# A minibinder for the putative nuclease HARBI1

The target is the putative nuclease HARBI1 from Oopsacas minuta.

Target sequence: MASLFVLLELEIGSLRRQRIFRDRLNPLDAYTDVEFISRYRIRREMFLELHDKIEAFMSRSTSRSHSLSVTTQLTVTLRFLATGSFQTVVASAHGISQPSVSNCVRGVTDGLCSIAKDYIQFPTAARQMSMQHGFMEKFGFPKVLGCIDGTHIPIVAPSTNEAIYVNRKSFHSINVQAICDDIFKFIDVVVKWPGSTHDAFIWRQSGINLKIASKEIPILDGWFLGDSGYPLRPNLMTPLLSPVTPRDRRYNRAFLKTRKTIECTFGIWKSRWRSMDKTGGSLCYSPERVCKLILSSMILHNFCVVCDLQIDIENLESDMPYTETDDTEHSDNGILVLENITINYSHDIGSLIN

Starting binder: MPIIEMLSSLKDPEDMLMVFNTFFGDDSPNEDILEFLYEFLIKNPKSEEADEVYDILDELVKKGRITYKEKQDFVEEVFKNL

A model of the two together, with the target as the first chain:
């Protein structure tokens, strides 16, 4: 309420002469809440919070004349990341040139990358403890410090060194390593390796692995969970390839159930930011630019997770008691529904594992 | 690295017991159970949780899964290697 009002007041003084028509093109005013979320993937109050966080990084020297507002640059960039549309389509929808869309996307994603450490952090000891508890309670594997996996983001063949970007499935990609926590948040990411790079190598060279080994990052006793492509280590567990005993079967069942967390995290991320999804086609930018798009979308993913969790906590503190025996929410379809993030995170994971 | 070694690598005896209770059950072979409990007692001989492990061994005897002699031999082997 106050944030939207402040934005309107700041613009009123400079828009006196019959510029009311241009207010109708302001996306903060032009759409219902449902339409706004559908287009930009976030609520208005989240948009305003994000605007304030990146504004300082976007207030660099630009042309002395007629630069696009931070609001416009952010809406254009969120629309691009959310839909995976060509920049010419986004340009037409916003009434600006395609080079202007390209500049908006570059500026906003550079700004987002500069605040990455505020949104993607390896957890403190206290959060590690609550995370291990959350993994155990929800998925049944004890002492988990995170689930690790790689995912390939398709790119158009680069003009130089294109062969190193070809993965085992014969398409060009960036191989992105991520670690997630029990609430589907990224706690570490590596966004730099070409698609031909093996997951085990990325882990061995990763800053998080090296900092844990050198004790620069303190960890609780426990382990990460990776698929069979990762090296088995005291702190990195993998599934058993040929389970035989009841212990082996319990281990694998709990392991696979818990590892669904990283698959769901990738699913939520790519569904919200469809430019990261294979069905949106290959990204036709330099590998360096693609990496910034990827990292920006992962930051936005975490922003969304944190904001939705905070809202739920506030509602719980003000609401009447709620019983946990209400099973109507785990209805029937068993499919992830990303429009209701809080309920879908906890409930759908359990359904998918079973 | 053998899975027993990985599962028994935790430093806190309470955590080791949690792992045992999660992955081992009545249908587990005695050899798997005893191998893990051996590692537990070697690493945590003076812990409060060691009493719970001895109770587990007593339950195995009570259920007829191992004999009293087998329990004694196991405990003697633990003490021999402390």
């Amino acid at each position: 309420m106050a944030s939207l009002f402040v934005l309107l007041e700041l613009e009123i003084g400079s828009l006196r002469r019959q510029r009311i028509f241009r207010d109708r093109l302001n996306p903060l005013d032009a759409y219902t809440d449902v339409e706004f979320i559908s287009r930009y993937r976030i609520r208005r109050e989240m948009f305003l919070e994000l605007h304030d966080k990146i504004e300082a990084f976007m207030s660099r020297s630009t042309s002395r004349s007629h630069s696009l507002s931070v609001t416009t640059q952010l809406t254009v960039t969120l629309r691009f990341l959310a839909t995976g549309s060509f920049q010419t389509v986004v340009a037409s929808a916003h009434g600006i040139s395609q080079p202007s869309v390209s500049n908006c996307v570059r500026g906003v994603t550079d700004g987002l990358c500069s605040i990455a450490k505020d949104y993607i952090q390896f957890p403190t000891a206290a959060r590690q403890m609550s995370m291990q508890h959350g993994f155990m309670e929800k998925f049944g594997f004890p002492k988990v410090l995170g689930c690790i996996d790689g995912t390939h983001i398709p790119i158009v063949a680069p003009s130089t060194n294109e062969a190193i970007y070809v993965n085992r499935k014969s398409f060009h990609s960036i191989n992105v390593q991520a670690i997630c926590d029990d609430i589907f948040k990224f706690i570490d990411v590596v966004v730099k390796w070409p698609g031909s790079t093996h997951d085990a190598f990325i882990w061995r060279q990763s800053g998080i692995n090296l900092k844990i080994a050198s004790k620069e990052i303190p960890i609780l006793d426990g382990w990460f969970l990776g698929d069979s492509g990762y090296p088995l280590r005291p702190n990195l567990m993998t599934p058993l390839l040929s389970p035989v005993t009841p212990r082996d079967r319990r281990y694998n069942r709990a392991f696979l159930k818990t590892r669904k967390t990283i698959e769901c995290t990738f699913g939520i991320w790519k569904s919200r930011w469809r430019s990261m999804d294979k069905t949106g086609g290959s990204l036709c930018y330099s590998p360096e630019r693609v990496c910034k798009l990827i990292l920006s979308s992962m930051i936005l993913h975490n922003f969304c997770v944190v904001c939705d969790l905070q809202i739920d906590i506030e509602n719980l503190e003000s609401d009447m008691p709620y019983t946990e025996t209400d099973d109507t929410e785990h209805s029937d379809n068993g499919i992830l529904v990303l429009e209701n993030i809080t309920i879908n995170y906890s409930h759908d994971i359990g359904s998918l594992i079973n | 690295m053998p899975i027993i070694e990985m599962l028994s690598s935790l430093k806190d005896p309470e955590d080791m017991l949690m792992v045992f209770n999660t992955f081992f059950g009545d249908d587990s072979p005695n050899e798997d159970i005893l191998e893990f409990l051996y590692e537990f007692l070697i690493k945590n001989p003076k812990s409060e949780e060691a009493d719970e492990v001895y109770d587990i061994l007593d339950e195995l005897v009570k259920k007829g899964r191992i004999t009293y002699k087998e329990k004694q031999d196991f405990v003697e082997e633990v003490f021999k290697n402390l």

Every structure and outcome here comes from computational prediction, with nothing measured in an assay.

## The binder's first helix and its neighbours

Q: Binder Ile3 rests against target Leu240 and Tyr251, while binder Gln72 has no steady target contact. Do Ile3→Val and Gln72→Arg reduce binding?

A: No, they increase predicted binding, and both are kept. Val3 touches target Arg247 and Tyr251, and Arg72 stays off the interface. Among other shifts, binder Ser9 reaches target Trp223 and binder Glu35 forms a salt bridge with target Arg247. The smaller valine may let the helix settle differently, though neither change is tested alone.

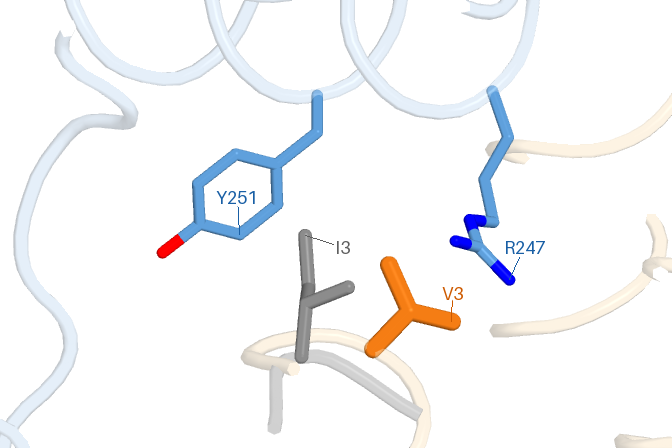
Ile3→Val beside target Arg247 and Tyr251, with the old side chain gray, the new one orange and target residues blue. The close-ups each come from a single predicted structure, whose polar contacts are dashed; the text follows the consensus of the predictions, so the two can differ.

Q: Binder Met1 now touches target Arg247, and binder Pro2 meets target Leu240 and Tyr251. How do Met1→Asp and Pro2→Phe affect binding?

A: Negatively, by a large predicted margin. The candidate cannot be placed reliably on the target. Phenylalanine may crowd the proline's site, or aspartate may be a poor substitute for methionine's nonpolar surface.

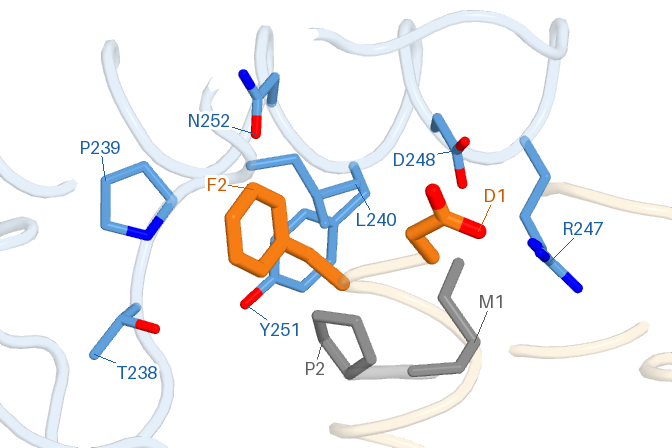
Met1→Asp and Pro2→Phe, overlaid on the earlier pose near target Leu240, Arg247 and Tyr251.

Q: Binder Ser9 touches target Trp223 and Pro234, hydrogen-bonding to the latter's backbone. Binder Val19 also touches that tryptophan. Do Ser9→Met and Val19→Ile strengthen the binder's hold?

A: No, predicted binding stays roughly where it was, and neither is kept. Met9 loses the hydrogen bond but adds target Asn235, while Ile19 adds target Pro142. The extra packing may merely offset the lost bond.

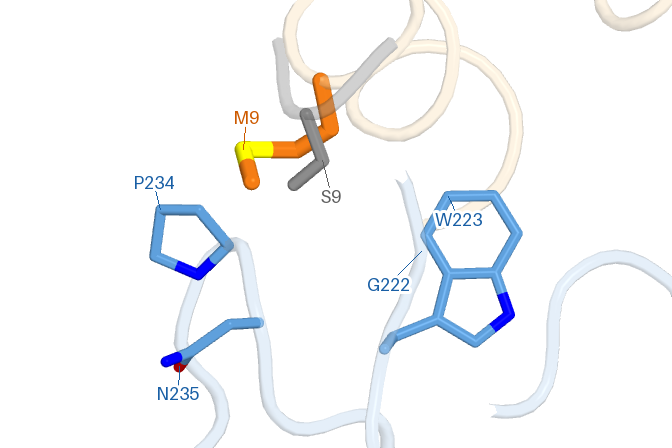
Ser9→Met beside target Trp223, Pro234 and Asn235.

Q: Does Ser9→Met alone, replacing that same hydrogen-bonding serine, leave the target bound more firmly than the best design so far does?

A: No, about as firmly in the prediction, so serine stays. Methionine again trades the bond for contact with target Asn235. The matching results suggest that isoleucine at binder position 19 makes little difference.

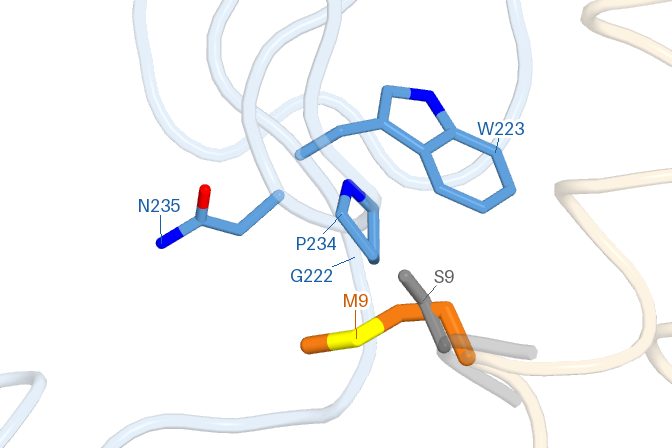
Ser9→Met with target Gly222, Trp223, Pro234 and Asn235.

## The edge around target Arg247

Q: Binder Pro29 lies against target Pro246, and binder Glu35 pairs with target Arg247. Do Pro29→Lys and Glu35→Lys reduce binding?

A: Yes, predicted binding falls, and the pair is dropped. Neither lysine finds a steady partner, and binder Ser9 loses its hydrogen bond. Replacing a salt bridge with a like charge is a plausible cause, although Lys29 may contribute.

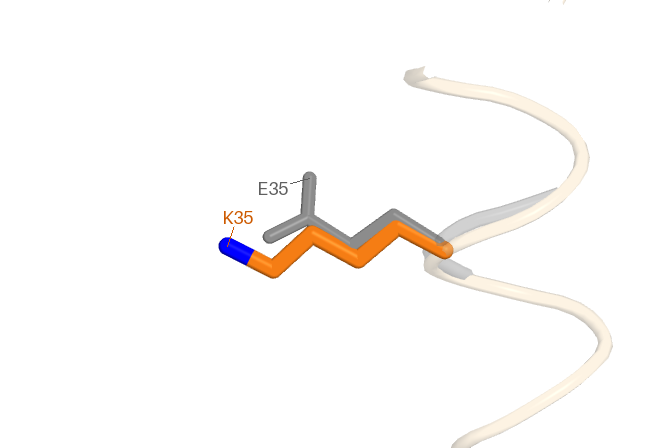
Glu35→Lys, with no target residue close enough to be drawn.

## The patch around target Trp223

Q: Binder Met6 nestles among target Phe141, Trp223, Met237 and Tyr251, and binder Val19 shares the tryptophan. What is the effect of Met6→Leu with Val19→Leu?

A: Negative, and strongly so in the prediction. No dependable bound arrangement emerges. Branched leucine may fit poorly where flexible methionine threads between aromatic rings, but Leu19 could also be responsible.

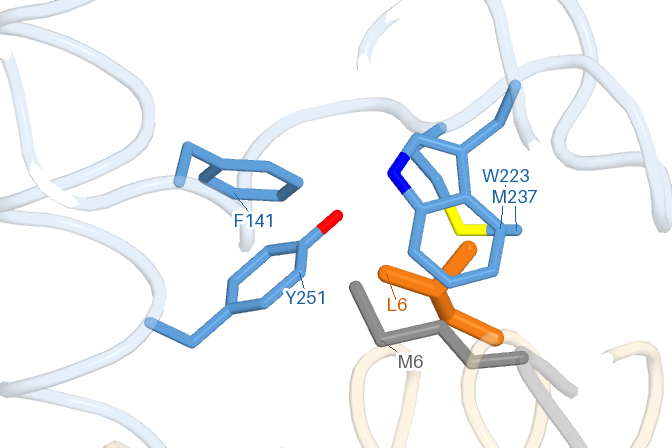
Met6→Leu, overlaid on the earlier pose among target Phe141, Trp223, Met237 and Tyr251.

Q: Does Val19→Lys, replacing the valine against target Trp223, strengthen the binder's hold?

A: No, predicted binding gets much weaker, and the binder's placement becomes uncertain. Since isoleucine is tolerated here, the likely problem is a charge in nonpolar surroundings, close to the target's positive Lys143.

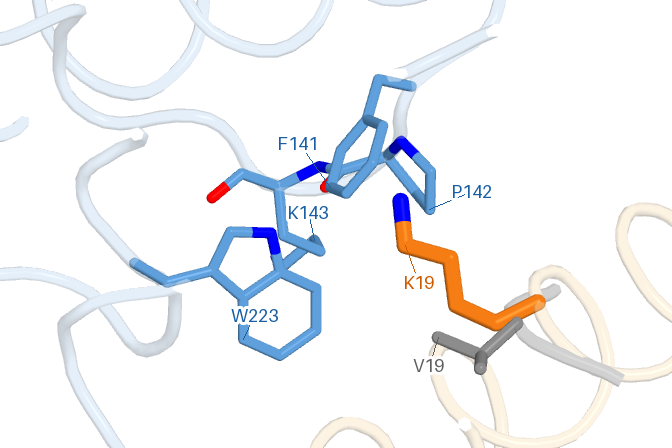
Val19→Lys, overlaid on the earlier pose near target Pro142, Lys143 and Trp223.

Q: Binder Leu7 has no steady target contact at this stage, while binder Ser9 meets target Trp223 and Pro234. Do Leu7→Met and Ser9→Met leave the target bound more firmly?

A: No, the modelled hold is about as firm, and neither is kept. Met7 also lacks a partner, and Met9 again adds target Asn235. Position 7 seems to contribute little in this pose.

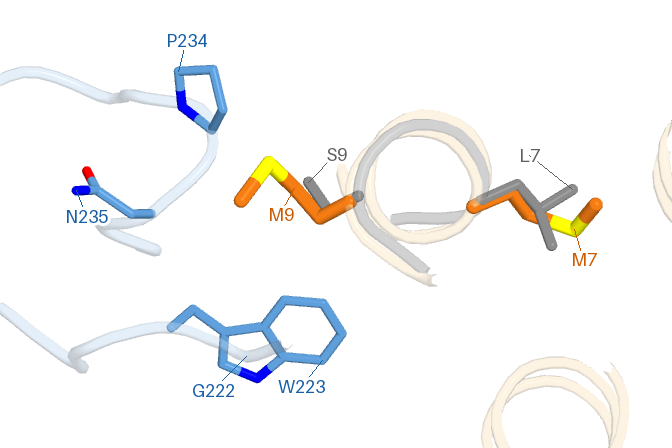
Leu7→Met and Ser9→Met, shown with target Trp223, Pro234 and Asn235.

## The flanks and the surface beyond

Q: Binder Asp15 forms a salt bridge with target Lys143, and binder Phe24 leans on target Arg247. Do Asp15→Ser and Phe24→Ile reduce binding?

A: Yes, predicted binding drops sharply. Ser15 hydrogen-bonds to target Lys143, while Ile24 still touches target Arg247 and adds a backbone hydrogen bond to target Arg250. These gains apparently cannot repay the losses, which include the salt bridge, the aromatic ring and binder Ser9's hydrogen bond.

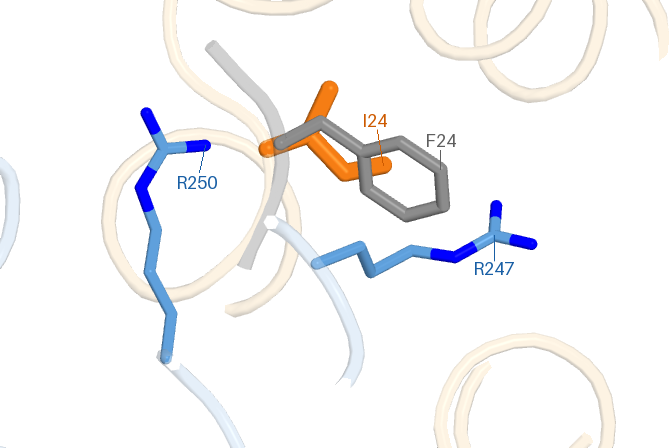
Phe24→Ile beside target Arg247 and Arg250.

Q: Binder Asp51, in the fourth helix, makes no lasting contact with the target. What is the effect of Asp51→Lys?

A: Positive, according to the prediction, and this becomes the best design so far. Lys51 makes no lasting contact either, so the contacts do not explain the gain.

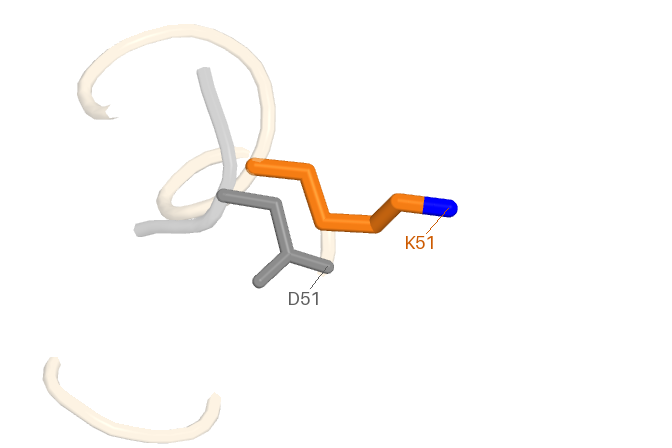
Asp51→Lys, with no target residue near enough to show.

Q: Binder Leu10, in the loop after the first helix, touches target Lys143 and Trp223. Does Leu10→Val strengthen the hold?

A: No, predicted binding gets much weaker, so leucine stays. Val10 touches target Asp221 and Trp223 but misses Lys143, and binder Lys11 stops packing against that aspartate. Leucine's longer reach probably helps seat the loop.

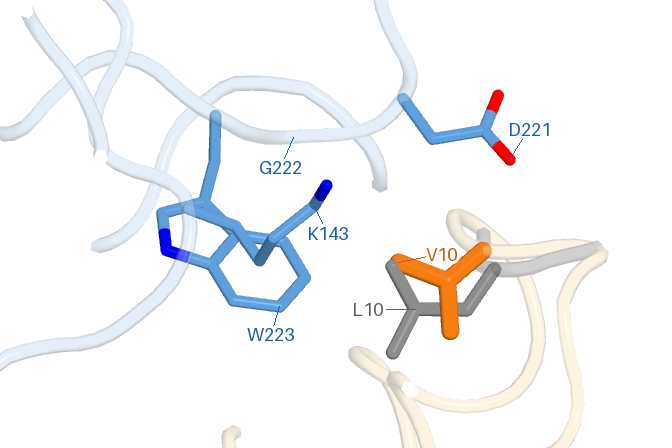
Leu10→Val among target Lys143, Asp221 and Trp223.

## The central patch and its rim

Q: Binder Glu5 only grazes target Pro234 and Met237, and binder Pro29 rests on target Pro246. Do Glu5→Arg and Pro29→Leu leave the target bound more firmly than the best design so far does?

A: Yes, more firmly in the prediction, and both are carried forward. Arg5 lies along target Leu232 and hydrogen-bonds to the backbone of target Arg233. Leu29 meets target Thr245, and binder Asp32 gains a salt bridge with target Arg247. Arginine's long stem and hydrogen-donating tip plausibly suit this rim, but either change could supply the benefit.

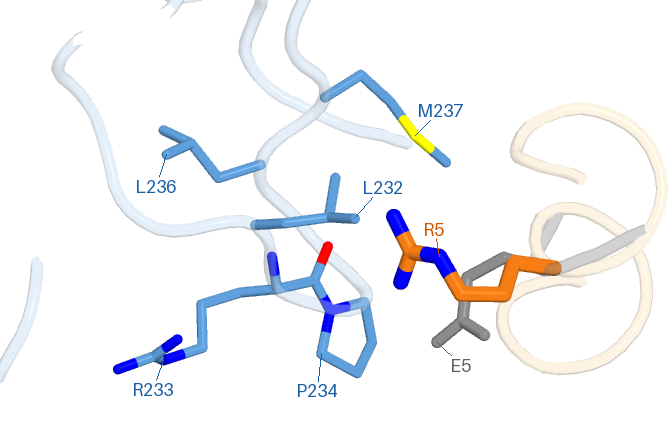
Glu5→Arg beside target Leu232, Arg233 and Pro234.

Q: Binder Ser9 touches target Trp223 and bonds to the backbone of target Pro234, while binder Thr22 sits against target Pro142. Do Ser9→Arg and Thr22→Trp reduce binding?

A: Yes, predicted binding falls steeply, with no trustworthy placement of the binder. Both replacements are much larger, so crowding at either site could be the cause.

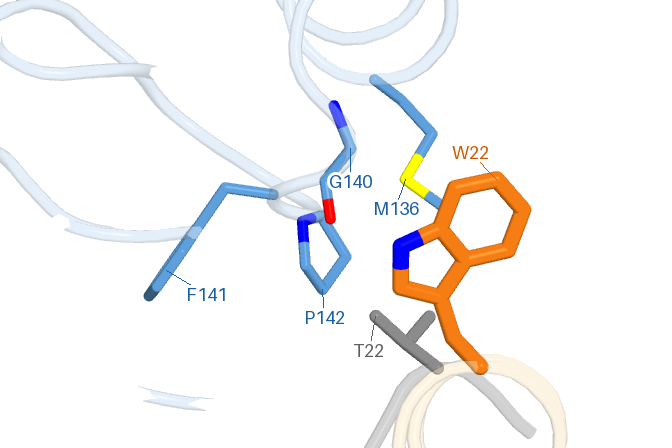
Thr22→Trp, overlaid on the earlier pose near target Met136, Phe141 and Pro142.

Q: Binder Lys11 touches target Asp221 and makes a backbone hydrogen bond to it. What is the effect of Lys11→Arg?

A: Neutral, as computed, so lysine stays. Arg11 preserves both contacts and adds a salt bridge to the same aspartate. Competition from water may leave that extra pairing worth little.

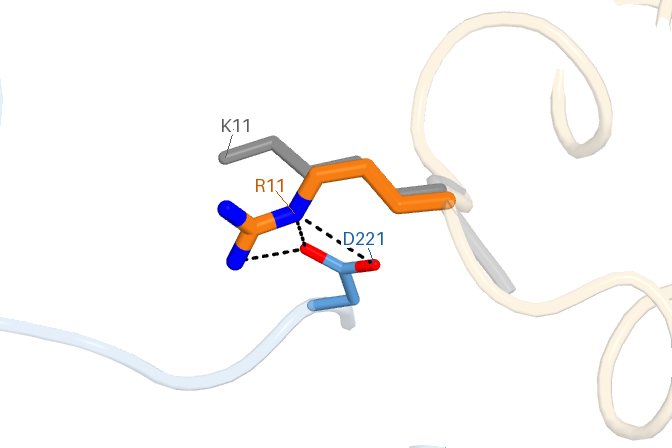
Lys11→Arg beside target Asp221.

Q: Binder Met6 lies among target Phe141, Trp223, Met237 and Tyr251, and binder Lys11 meets target Asp221. Do Met6→Leu and Lys11→Tyr strengthen the hold?

A: No, predicted binding gets far weaker, and no convincing complex forms. Both candidates containing Leu6 fare badly, which points toward a preference for methionine, although each carries a second change.

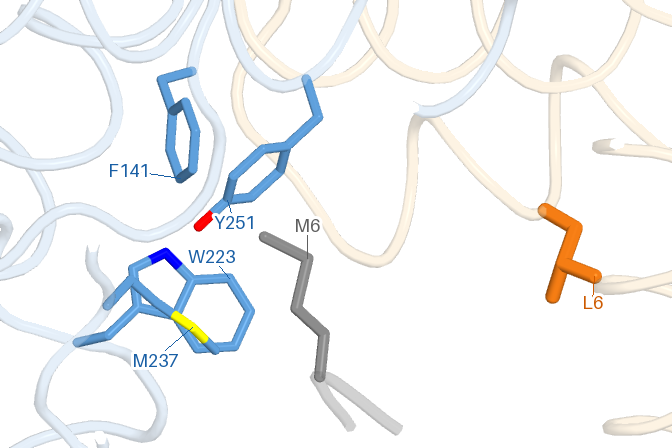
Met6→Leu, superimposed on the earlier pose with target Phe141, Trp223, Met237 and Tyr251.

## The whole interface

The best design overall carries Ile3→Val, Glu5→Arg, Pro29→Leu, Asp51→Lys and Gln72→Arg. It is predicted to bind far better than the starting binder, with a confidently modelled interface.

Final binder: MPVIRMLSSLKDPEDMLMVFNTFFGDDSLNEDILEFLYEFLIKNPKSEEAKEVYDILDELVKKGRITYKEKRDFVEEVFKNL

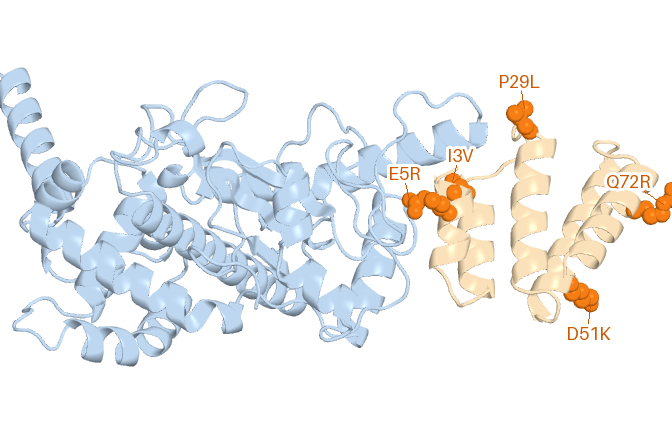
The final complex, with the target pale blue, the binder pale orange and side chains that differ from the start as orange spheres.

The predictions favor a closely fitted nonpolar centre. Binder Pro2, Val3, Met6, Leu10 and the unvaried Phe23 cover the target surface around Phe141, Trp223 and Tyr251. The preferred pattern appears to be compact residues at binder positions 2 and 3, flexible methionine at 6, leucine's reach at 10, and valine or isoleucine at nearby 19.

Around that centre, they favor hydrogen bonds from binder Arg5 and Ser9 to the target backbone, and acidic residues facing the target's positive ones: binder Asp15 with target Lys143, binder Asp27 with target Arg250, and binder Asp32 and Glu35 with target Arg247.

They disfavor valine at binder position 10 and lysine at 19. Paired changes also caution against leucine at 6, large rings at 2 or 22, and removing the acids at 15 or 35. Added contacts alone, such as those of binder Met9 or Arg11, do not ensure stronger predicted binding.